# Editing a minibinder against the bacterial ATP synthase epsilon chain

The target was the epsilon chain of bacterial ATP synthase.

Target sequence: MRGMTLHLRNPSGYERFDGLTSFVAEDASGSFGLLPGHAWMMTALVAGLARFRVGEGDWRYLALPGGILSSTGGELTLCTRRYMLDTDFRRMGKLLAEVQRAEEETMGGIRESLHRLEEEMLRRLREIERGSEP

Starting binder: MSEKEVAEQLRLFGQVLEAIKEFIKQVKKSSDLSGEEKDKAIKRAKKIAKIDSEDLKEFLKAIE

Here is the predicted structure of the unmutated complex.
Amino acid sequence: MRGMTLHLRNPSGYERFDGLTSFVAEDASGSFGLLPGHAWMMTALVAGLARFRVGEGDWRYLALPGGILSSTGGELTLCTRRYMLDTDFRRMGKLLAEVQRAEEETMGGIRESLHRLEEEMLRRLREIERGSEP
Amino acid sequence: MSEKEVAEQLRLFGQVLEAIKEFIKQVKKSSDLSGEEKDKAIKRAKKIAKIDSEDLKEFLKAIE
Repeated sequence: MRGMTLHLRNPSGYERFDGLTSFVAEDASGSFGLLPGHAWMMTALVAGLARFRVGEGDWRYLALPGGILSSTGGELTLCTRRYMLDTDFRRMGKLLAEVQRAEEETMGGIRESLHRLEEEMLRRLREIERGSEP
Repeated sequence: MSEKEVAEQLRLFGQVLEAIKEFIKQVKKSSDLSGEEKDKAIKRAKKIAKIDSEDLKEFLKAIE
């Protein structure tokens, strides 16, 4: 049985890992695992850790703020805003904190900007209903 | 929001939409799935695509 292929992608980069015998992650329904030749699914991962390995090798841990995972019979694609990868589980607490801190810095600015844009959008919609233009 | 942050967000939306399109294409072609399994998988992917598309529409309005 051939292993799975993971296509790990964010807006600025791409990594490929071949021969995965296991991929474990979490979505809103809980933790789940994927094995070669079984999964046909798409789901949204929650913030946290995923892990994968090749054969009987060491686990590789993946810290991410969330993402979209697609599996088509052993071809995995994971789209995420950012991630950090390490083989040392002991470091994953720090790596997850770093991912969360970076996400808060980016998303804090993005969330604040989106909130202001939403407020501006609502104001403009009210103005359009009254026939006014700013 | 910087031009870099906007570009990255748009690229992520595009990457997600391309992943969804490819997933649906491959599910439809699959010989491993029953019709019911195909319908369930496609329905889930379309739900994700709808949420992502709504977020993109809001984002595009906000930057214009």

All structures and binding outcomes here are predictions from modelled complexes, not measurements.

## R11->I and I63->V

In the binder's first helix, R11 lay against target P11 and hydrogen-bonded to its backbone. I63, in the second helix, made no lasting contact. For the R11->I, I63->V variant, the interface was predicted to bind better, and this became the parent sequence.

The binder shifted, with I11 still on the proline and V63 still off the target. A compact hydrocarbon may suit the proline ring well enough to make the hydrogen bond dispensable, though neither edit was tested alone.

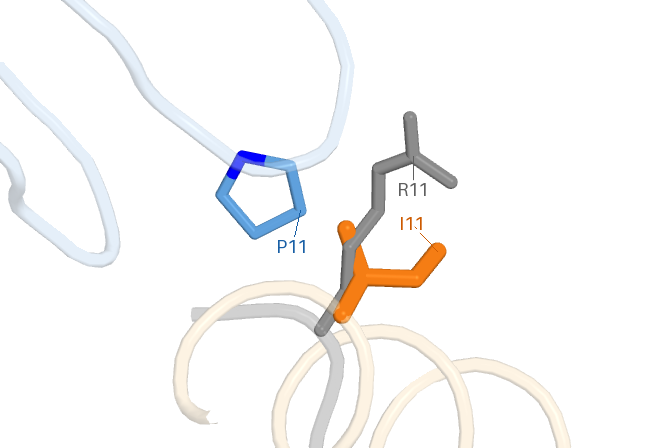
R11->I beside target P11, with the old binder laid onto the new pose; old side chains are gray, new ones orange and target residues blue. These views use one predicted model apiece and draw its polar contacts as dashes; the text counts only contacts that most of the models share.

## E5->R and A19->F

Both sites were in the first helix, where E5 grazed target T106 and G109, and A19 grazed M42, S70 and C79. E5->R with A19->F gave a far worse binder in the prediction.

No reliable pose emerged. A phenyl ring may not fit where alanine already reached the target's strands, although the charge reversal could also have contributed.

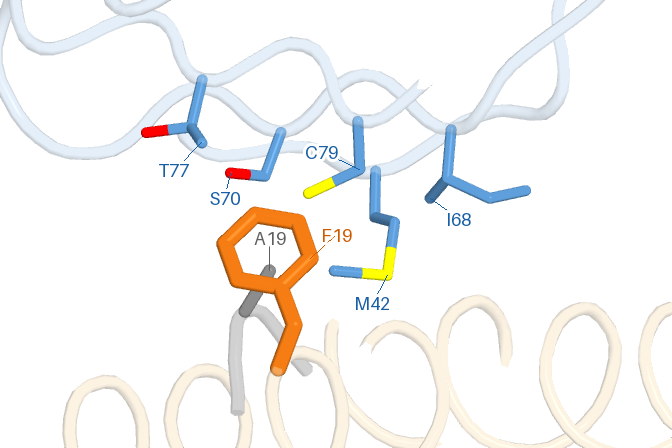
A19->F near target M42, I68, S70, T77 and C79.

## Q9->V and L10->Y

Binder Q9 hydrogen-bonded to target R81, while its first-helix neighbour L10 had no regular partner. With Q9->V and L10->Y made, recognition of the target was predicted to deteriorate.

Both new residues met target L117, and Y10 also reached E120. Valine has no side-chain group to accept a hydrogen bond, and these new contacts may not have repaid the loss at R81.

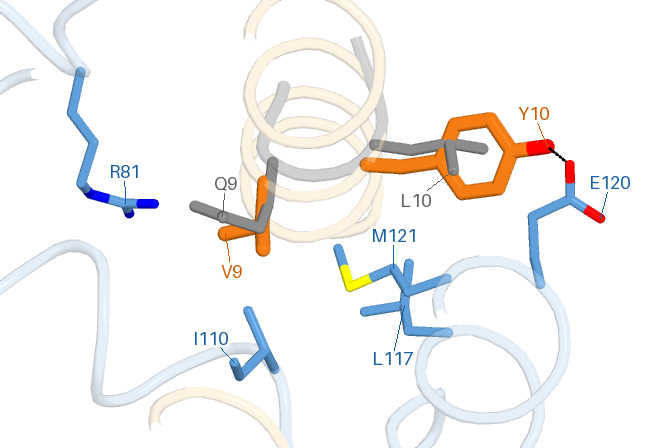
Q9->V and L10->Y near target R81, L117 and E120.

## L12->A, D32->V, A49->V and F59->V

Binder L12 covered target C79, T80 and R81, and D32, in the loop, brushed H38 and W40. In the second helix, A49 was free and F59 rested on target I110. On a quick pass through the prediction, L12->A, D32->V, A49->V and F59->V seemed to hurt binding.

The pose moved. A12 touched only target P11, V32 met W40, and V49 and V59 made no lasting contact. Binder Q9 lost its hydrogen bond to R81, and binder R44 those to T43 and the M42 backbone. Shrinking two large hydrophobic side chains probably loosened the fit.

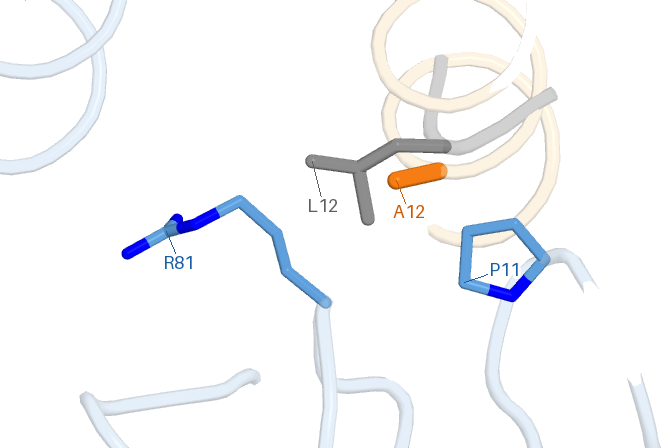
L12->A near target P11 and R81, with the old binder laid onto the new pose.

## L10->Y and V27->E

Binder L10 had no steady partner, whereas V27, late in the first helix, leaned on target W40. L10->Y with V27->E was worth a look, because it severely impaired predicted binding.

The complex could not be modelled with confidence. The earlier variant containing Y10 had kept a pose, so suspicion fell on V27->E, which put a carboxylate where a nonpolar group had met the indole.

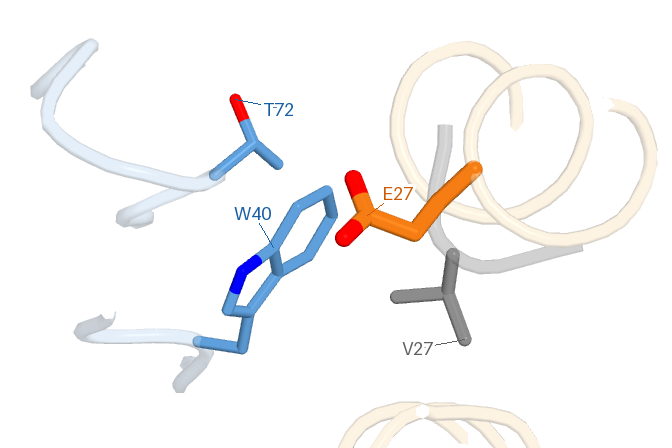
V27->E near target W40 and T72, with the variant laid onto the earlier pose.

## E5->D, E8->M, L10->I and I11->L

Early in the first helix, E5 skimmed target T106 and G109, E8 and I11 lay on target P11, and L10 was free. For the E5->D, E8->M, L10->I, I11->L variant, the interface was expected to bind about as before, and the parent sequence stayed.

M8 and L11 kept the proline contact, and I10 remained free. In a shifted pose, D5 settled on target T106 and I110 while binder F59 left I110. The proline seemed tolerant of different partners, though gains and losses may have cancelled.

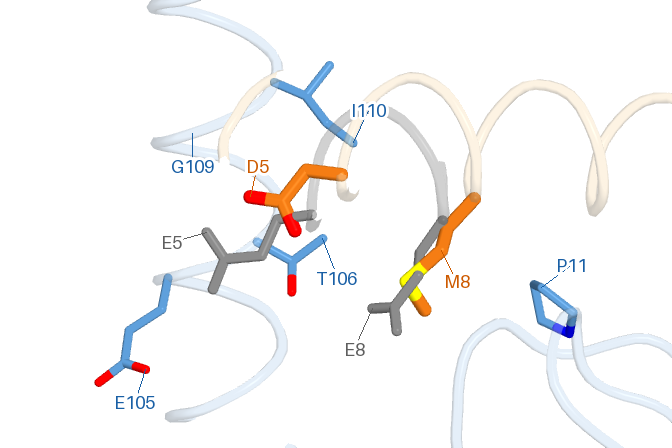
E5->D and E8->M near target P11, T106 and I110.

## D32->T and L33->A

In the binder's loop, D32 lightly touched target H38 and W40, and L33 sat against W40. D32->T with L33->A gave a much worse predicted binder.

No dependable pose was found. Alanine probably left the tryptophan poorly covered, although threonine might also have reshaped the loop.

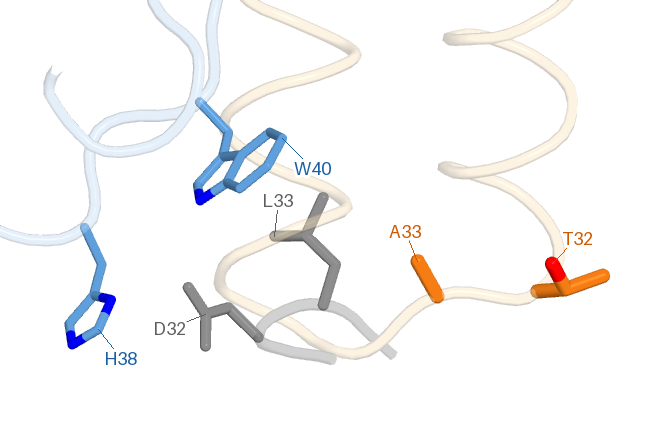
D32->T and L33->A near target H38 and W40, with the variant laid onto the earlier pose.

## Q15->T and V63->F

Binder Q15, midway along the first helix, hydrogen-bonded to the backbone of target N10, and V63 was off the interface. Once Q15->T and V63->F were made, modelled recognition deteriorated sharply.

T15 only grazed target R9 and C79, and F63 found no partner. The pose shifted, and binder Q9 lost its bond to R81. Short, beta-branched threonine may have fitted this helical site poorly, but an indirect effect of F63 could not be excluded.

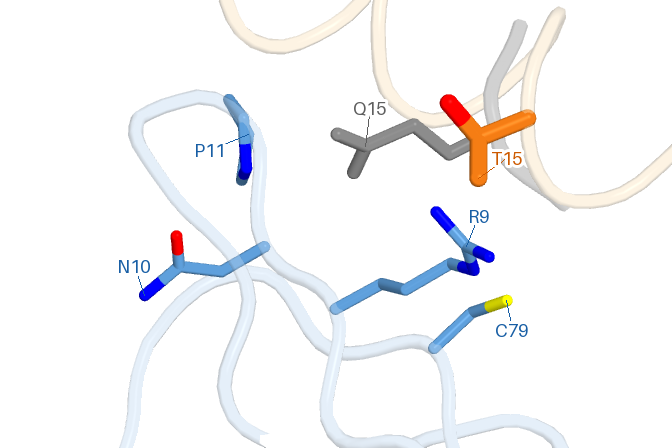
Q15->T near target R9, N10, P11 and C79.

## L12->Y and E58->Q

Binder L12 lay over target C79, T80 and R81, while E58, in the second helix, had no stable contact. At first pass, L12->Y with E58->Q seemed to help predicted binding, and both entered the parent sequence.

Y12 covered the same residues in an adjusted pose, and Q58 stayed clear of the target. A flat ring may cover this patch more fully than leucine, in keeping with the setback when alanine was there. Removing the charge at 58 could also have mattered.

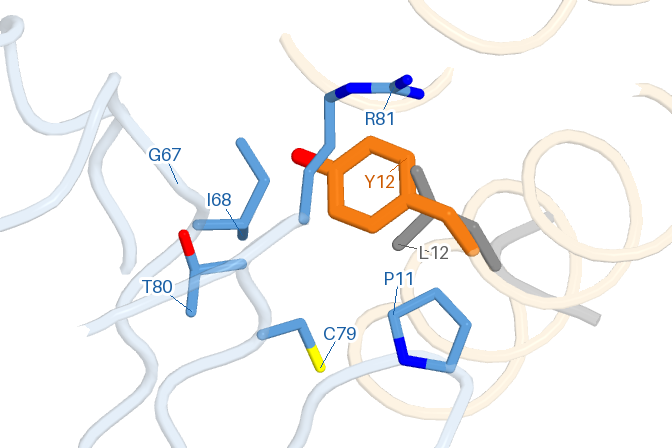
L12->Y against target C79, T80 and R81, with the old binder laid onto the new pose.

## Q9->S, F23->Y and L33->W

Binder Q9 bonded to target R81. F23, in the first helix, nestled among target W40, M41, M42 and T72, and loop residue L33 met W40. Q9->S, F23->Y and L33->W deserved attention, because together they greatly impaired computed binding.

S9 kept the hydrogen bond and W33 stayed on W40, but the pose moved and Y23 lost W40. The added hydroxyl may have been unwelcome in a largely nonpolar site, or the bulky W33 may have displaced the binder.

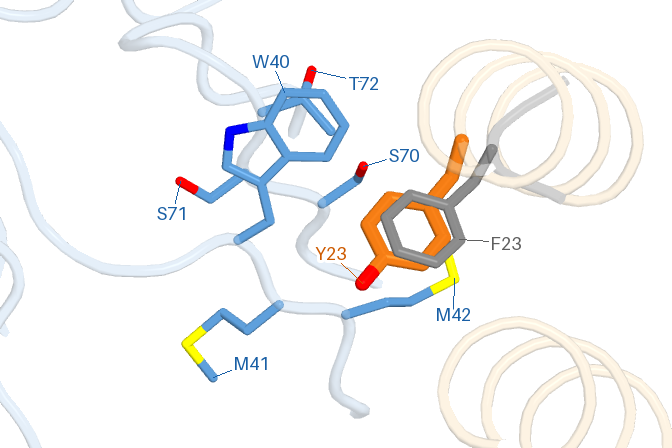
F23->Y among target W40, M41, M42 and T72, with the old binder laid onto the new pose.

## Q26->K, D32->E and D55->E

First-helix Q26 lay against target W40 and T72, loop D32 just reached H38 and W40, and second-helix D55 had no steady partner. For the Q26->K, D32->E, D55->E variant, the interface was predicted to bind better, making it the new parent sequence.

K26 kept the old contacts and added a salt bridge to target E75. E32 hydrogen-bonded to H38 and W40, and E55 paired with R81 while touching L114. The extra methylene probably brought each carboxylate within reach of a partner, but any of the three edits could have driven the gain.

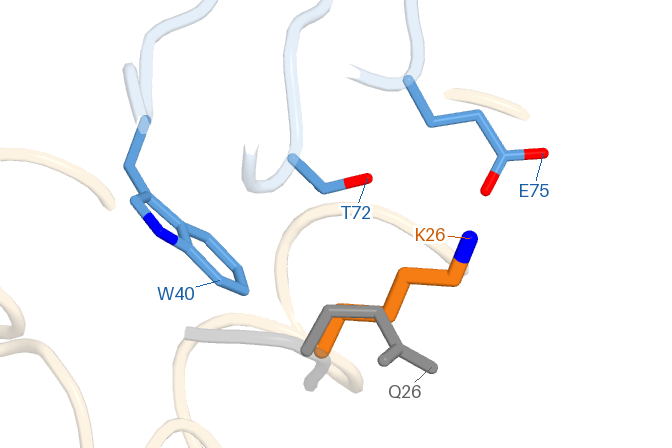
Q26->K near target W40, T72 and E75.

## E5->H and F23->M

Binder E5 grazed target T106, and F23 occupied the site formed by W40, M41, M42 and T72. E5->H with F23->M produced a far worse binder by prediction.

H5 rested on T106, but M23 held only the methionines. The pose shifted, and binder E32 lost its bonds to H38 and W40. A flexible chain probably could not replace the rigid ring in anchoring this end of the binder.

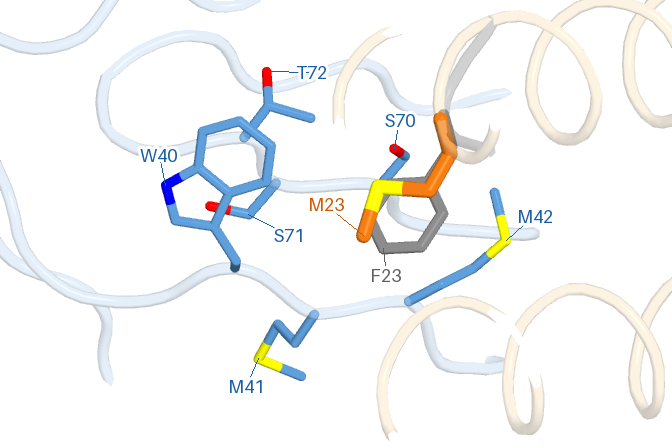
F23->M among target W40, M41, M42 and T72.

## A19->F, F23->M and F59->V

Binder A19 brushed target M42 and C79, F23 sat in its site beside W40, and F59 lay on M107 and I110. With A19->F, F23->M and F59->V in place, recognition was expected to deteriorate drastically.

There was no trustworthy pose. Each edit had already appeared in a poorer variant, and crowding at 19 plausibly compounded the loss of the rings at 23 and 59.

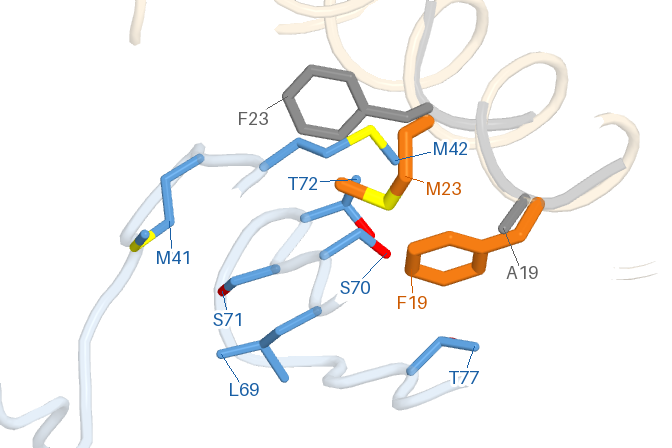
F23->M and A19->F near target M41, M42, S70 and T72, with the variant laid onto the earlier pose.

## E8->V, V16->M and E55->R

In the first helix, E8 touched target P11 and V16 touched I68. Binder E55 paired with R81 and contacted L114. A quick reading of the prediction suggested that E8->V, V16->M and E55->R hurt binding.

V8 and M16 kept their partners, but R55 lost its contacts, the pose moved, and binder Q9 released R81. Replacing a salt bridge with like charges was the likeliest cause.

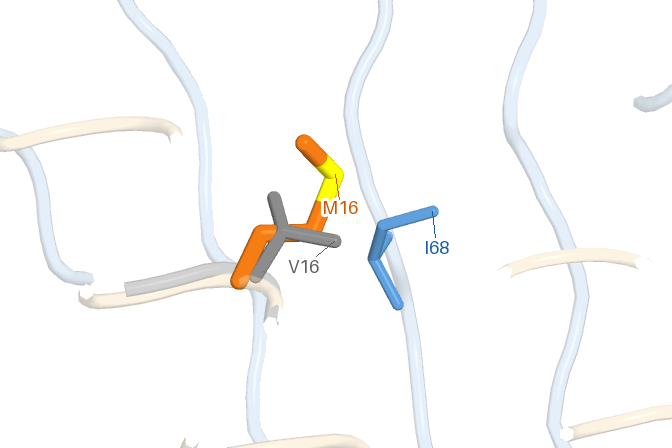
V16->M beside target I68, with the old binder laid onto the new pose.

## Q9->S, F13->Y, Q15->N and D52->Q

Binder Q9 bonded to target R81 and touched M107, F13 grazed R81, and Q15 bonded to the target N10 backbone. D52, in the second helix, was free. Q9->S, F13->Y, Q15->N and D52->Q merited a look, because they improved predicted binding, and all joined the parent sequence.

S9 only skimmed target R81 and T106, while Y13 lay against R81 and hydrogen-bonded to it. N15 traded the backbone bond for contact with target R9 and C79, and Q52 reached I68. Tyrosine may have taken over from Q9, although no edit was isolated. Evidently neither original glutamine was indispensable.

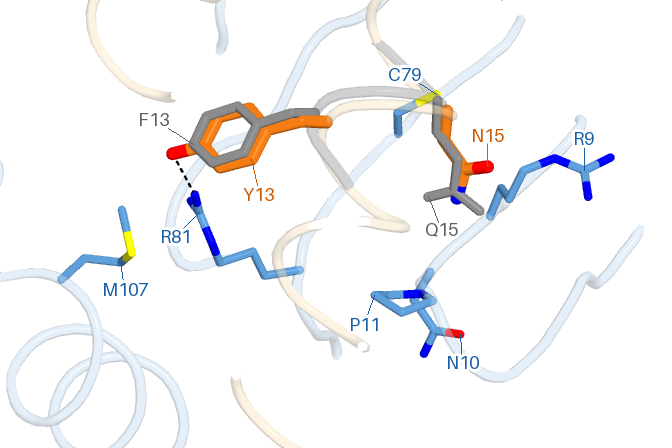
Q15->N and F13->Y near target R9, N10, C79 and R81.

## I11->V, Y12->W and N15->L

Binder I11 lay on target P11, Y12 on C79, T80 and R81, and N15 on R9 and C79. For the I11->V, Y12->W, N15->L variant, the modelled interface bound worse.

V11 and W12 kept their partners, while L15 moved to target N10. Binder Q52 left I68, though S9 gained a hydrogen bond to R81. Tryptophan may have been too large, or leucine less suitable than an amide, but the contacts did not settle it.

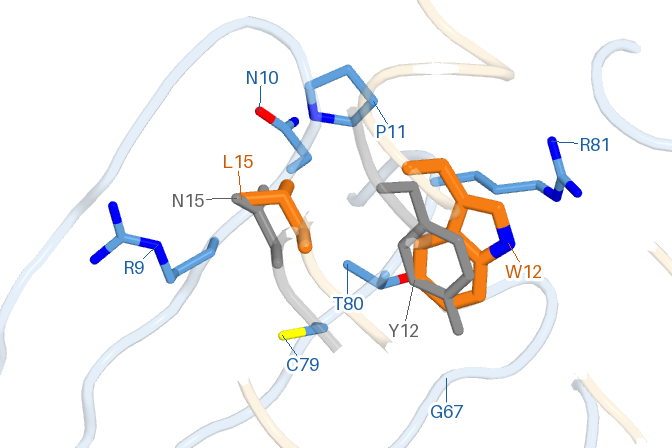
Y12->W and N15->L near target R9, N10, C79, T80 and R81.

## V6->I and A41->H

Neither V6, in the first helix, nor A41, in the second, had a steady target partner. V6->I with A41->H brought essentially no change in predicted binding, and neither was kept.

I6 stayed free, H41 met target W40, and binder S9 bonded to R81. The tryptophan was perhaps already well covered.

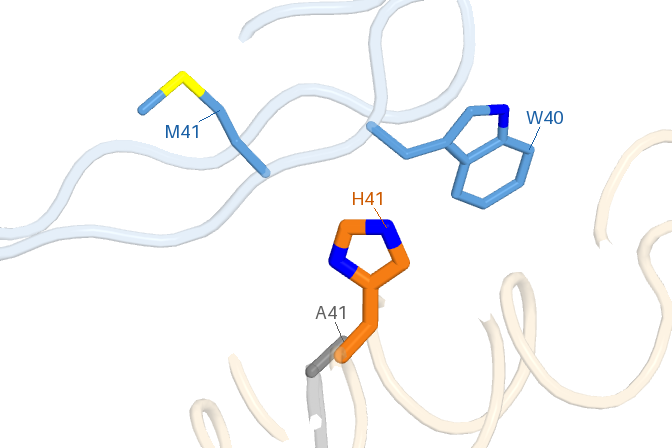
A41->H near target W40 and M41.

## A41->H and E54->R

In the second helix, A41 was free and E54 brushed target L114 and L117. With A41->H and E54->R made, recognition was predicted to continue about unaltered, so the parent sequence stood.

H41 again met target W40, R54 reached M121, and binder S9 again bonded to R81. These additions may have been too peripheral to matter.

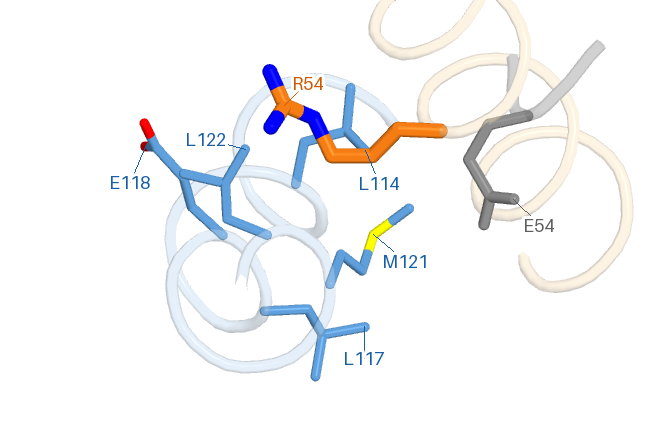
E54->R near target L114, L117 and M121.

## The resulting design

The best design was the Q9->S, F13->Y, Q15->N, D52->Q variant, which also carried R11->I, I63->V, L12->Y, E58->Q, Q26->K, D32->E and D55->E. It had a confidently modelled interface and was predicted to bind far better than the start.

Final binder: MSEKEVAESLIYYGNVLEAIKEFIKKVKKSSELSGEEKDKAIKRAKKIAKIQSEELKQFLKAVE

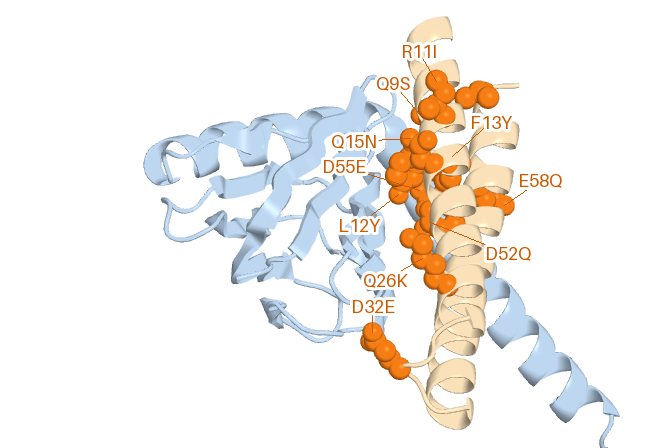
The whole final complex, with the target pale blue, the binder pale orange and side chains that differ from the start as orange spheres.

## What the target wants from a binder

Since edits always came in groups, preferences at single positions remained inferences. Around target W40 and M42, the predictions favored nonpolar cover from binder I20, F23, V27, L33 and I48, edged by hydrogen bonds from E32 and R44. K26 also lay on W40, though its salt bridge to E75 was absent from the final model.

At target R81, they favored tyrosines at binder 12 and 13 and a glutamate at 55. Elsewhere they favored an aliphatic residue at 11 on target P11, an amide at 15, V16 and Q52 against target I68, and F59 on the target's helical M107 and I110.

The predictions argued against bulk at binder 19, replacing F23, an acid at 27, a positive charge at 55, and shrinking 12, 33 or 59. Extra contacts at the rim brought no predicted benefit on their own.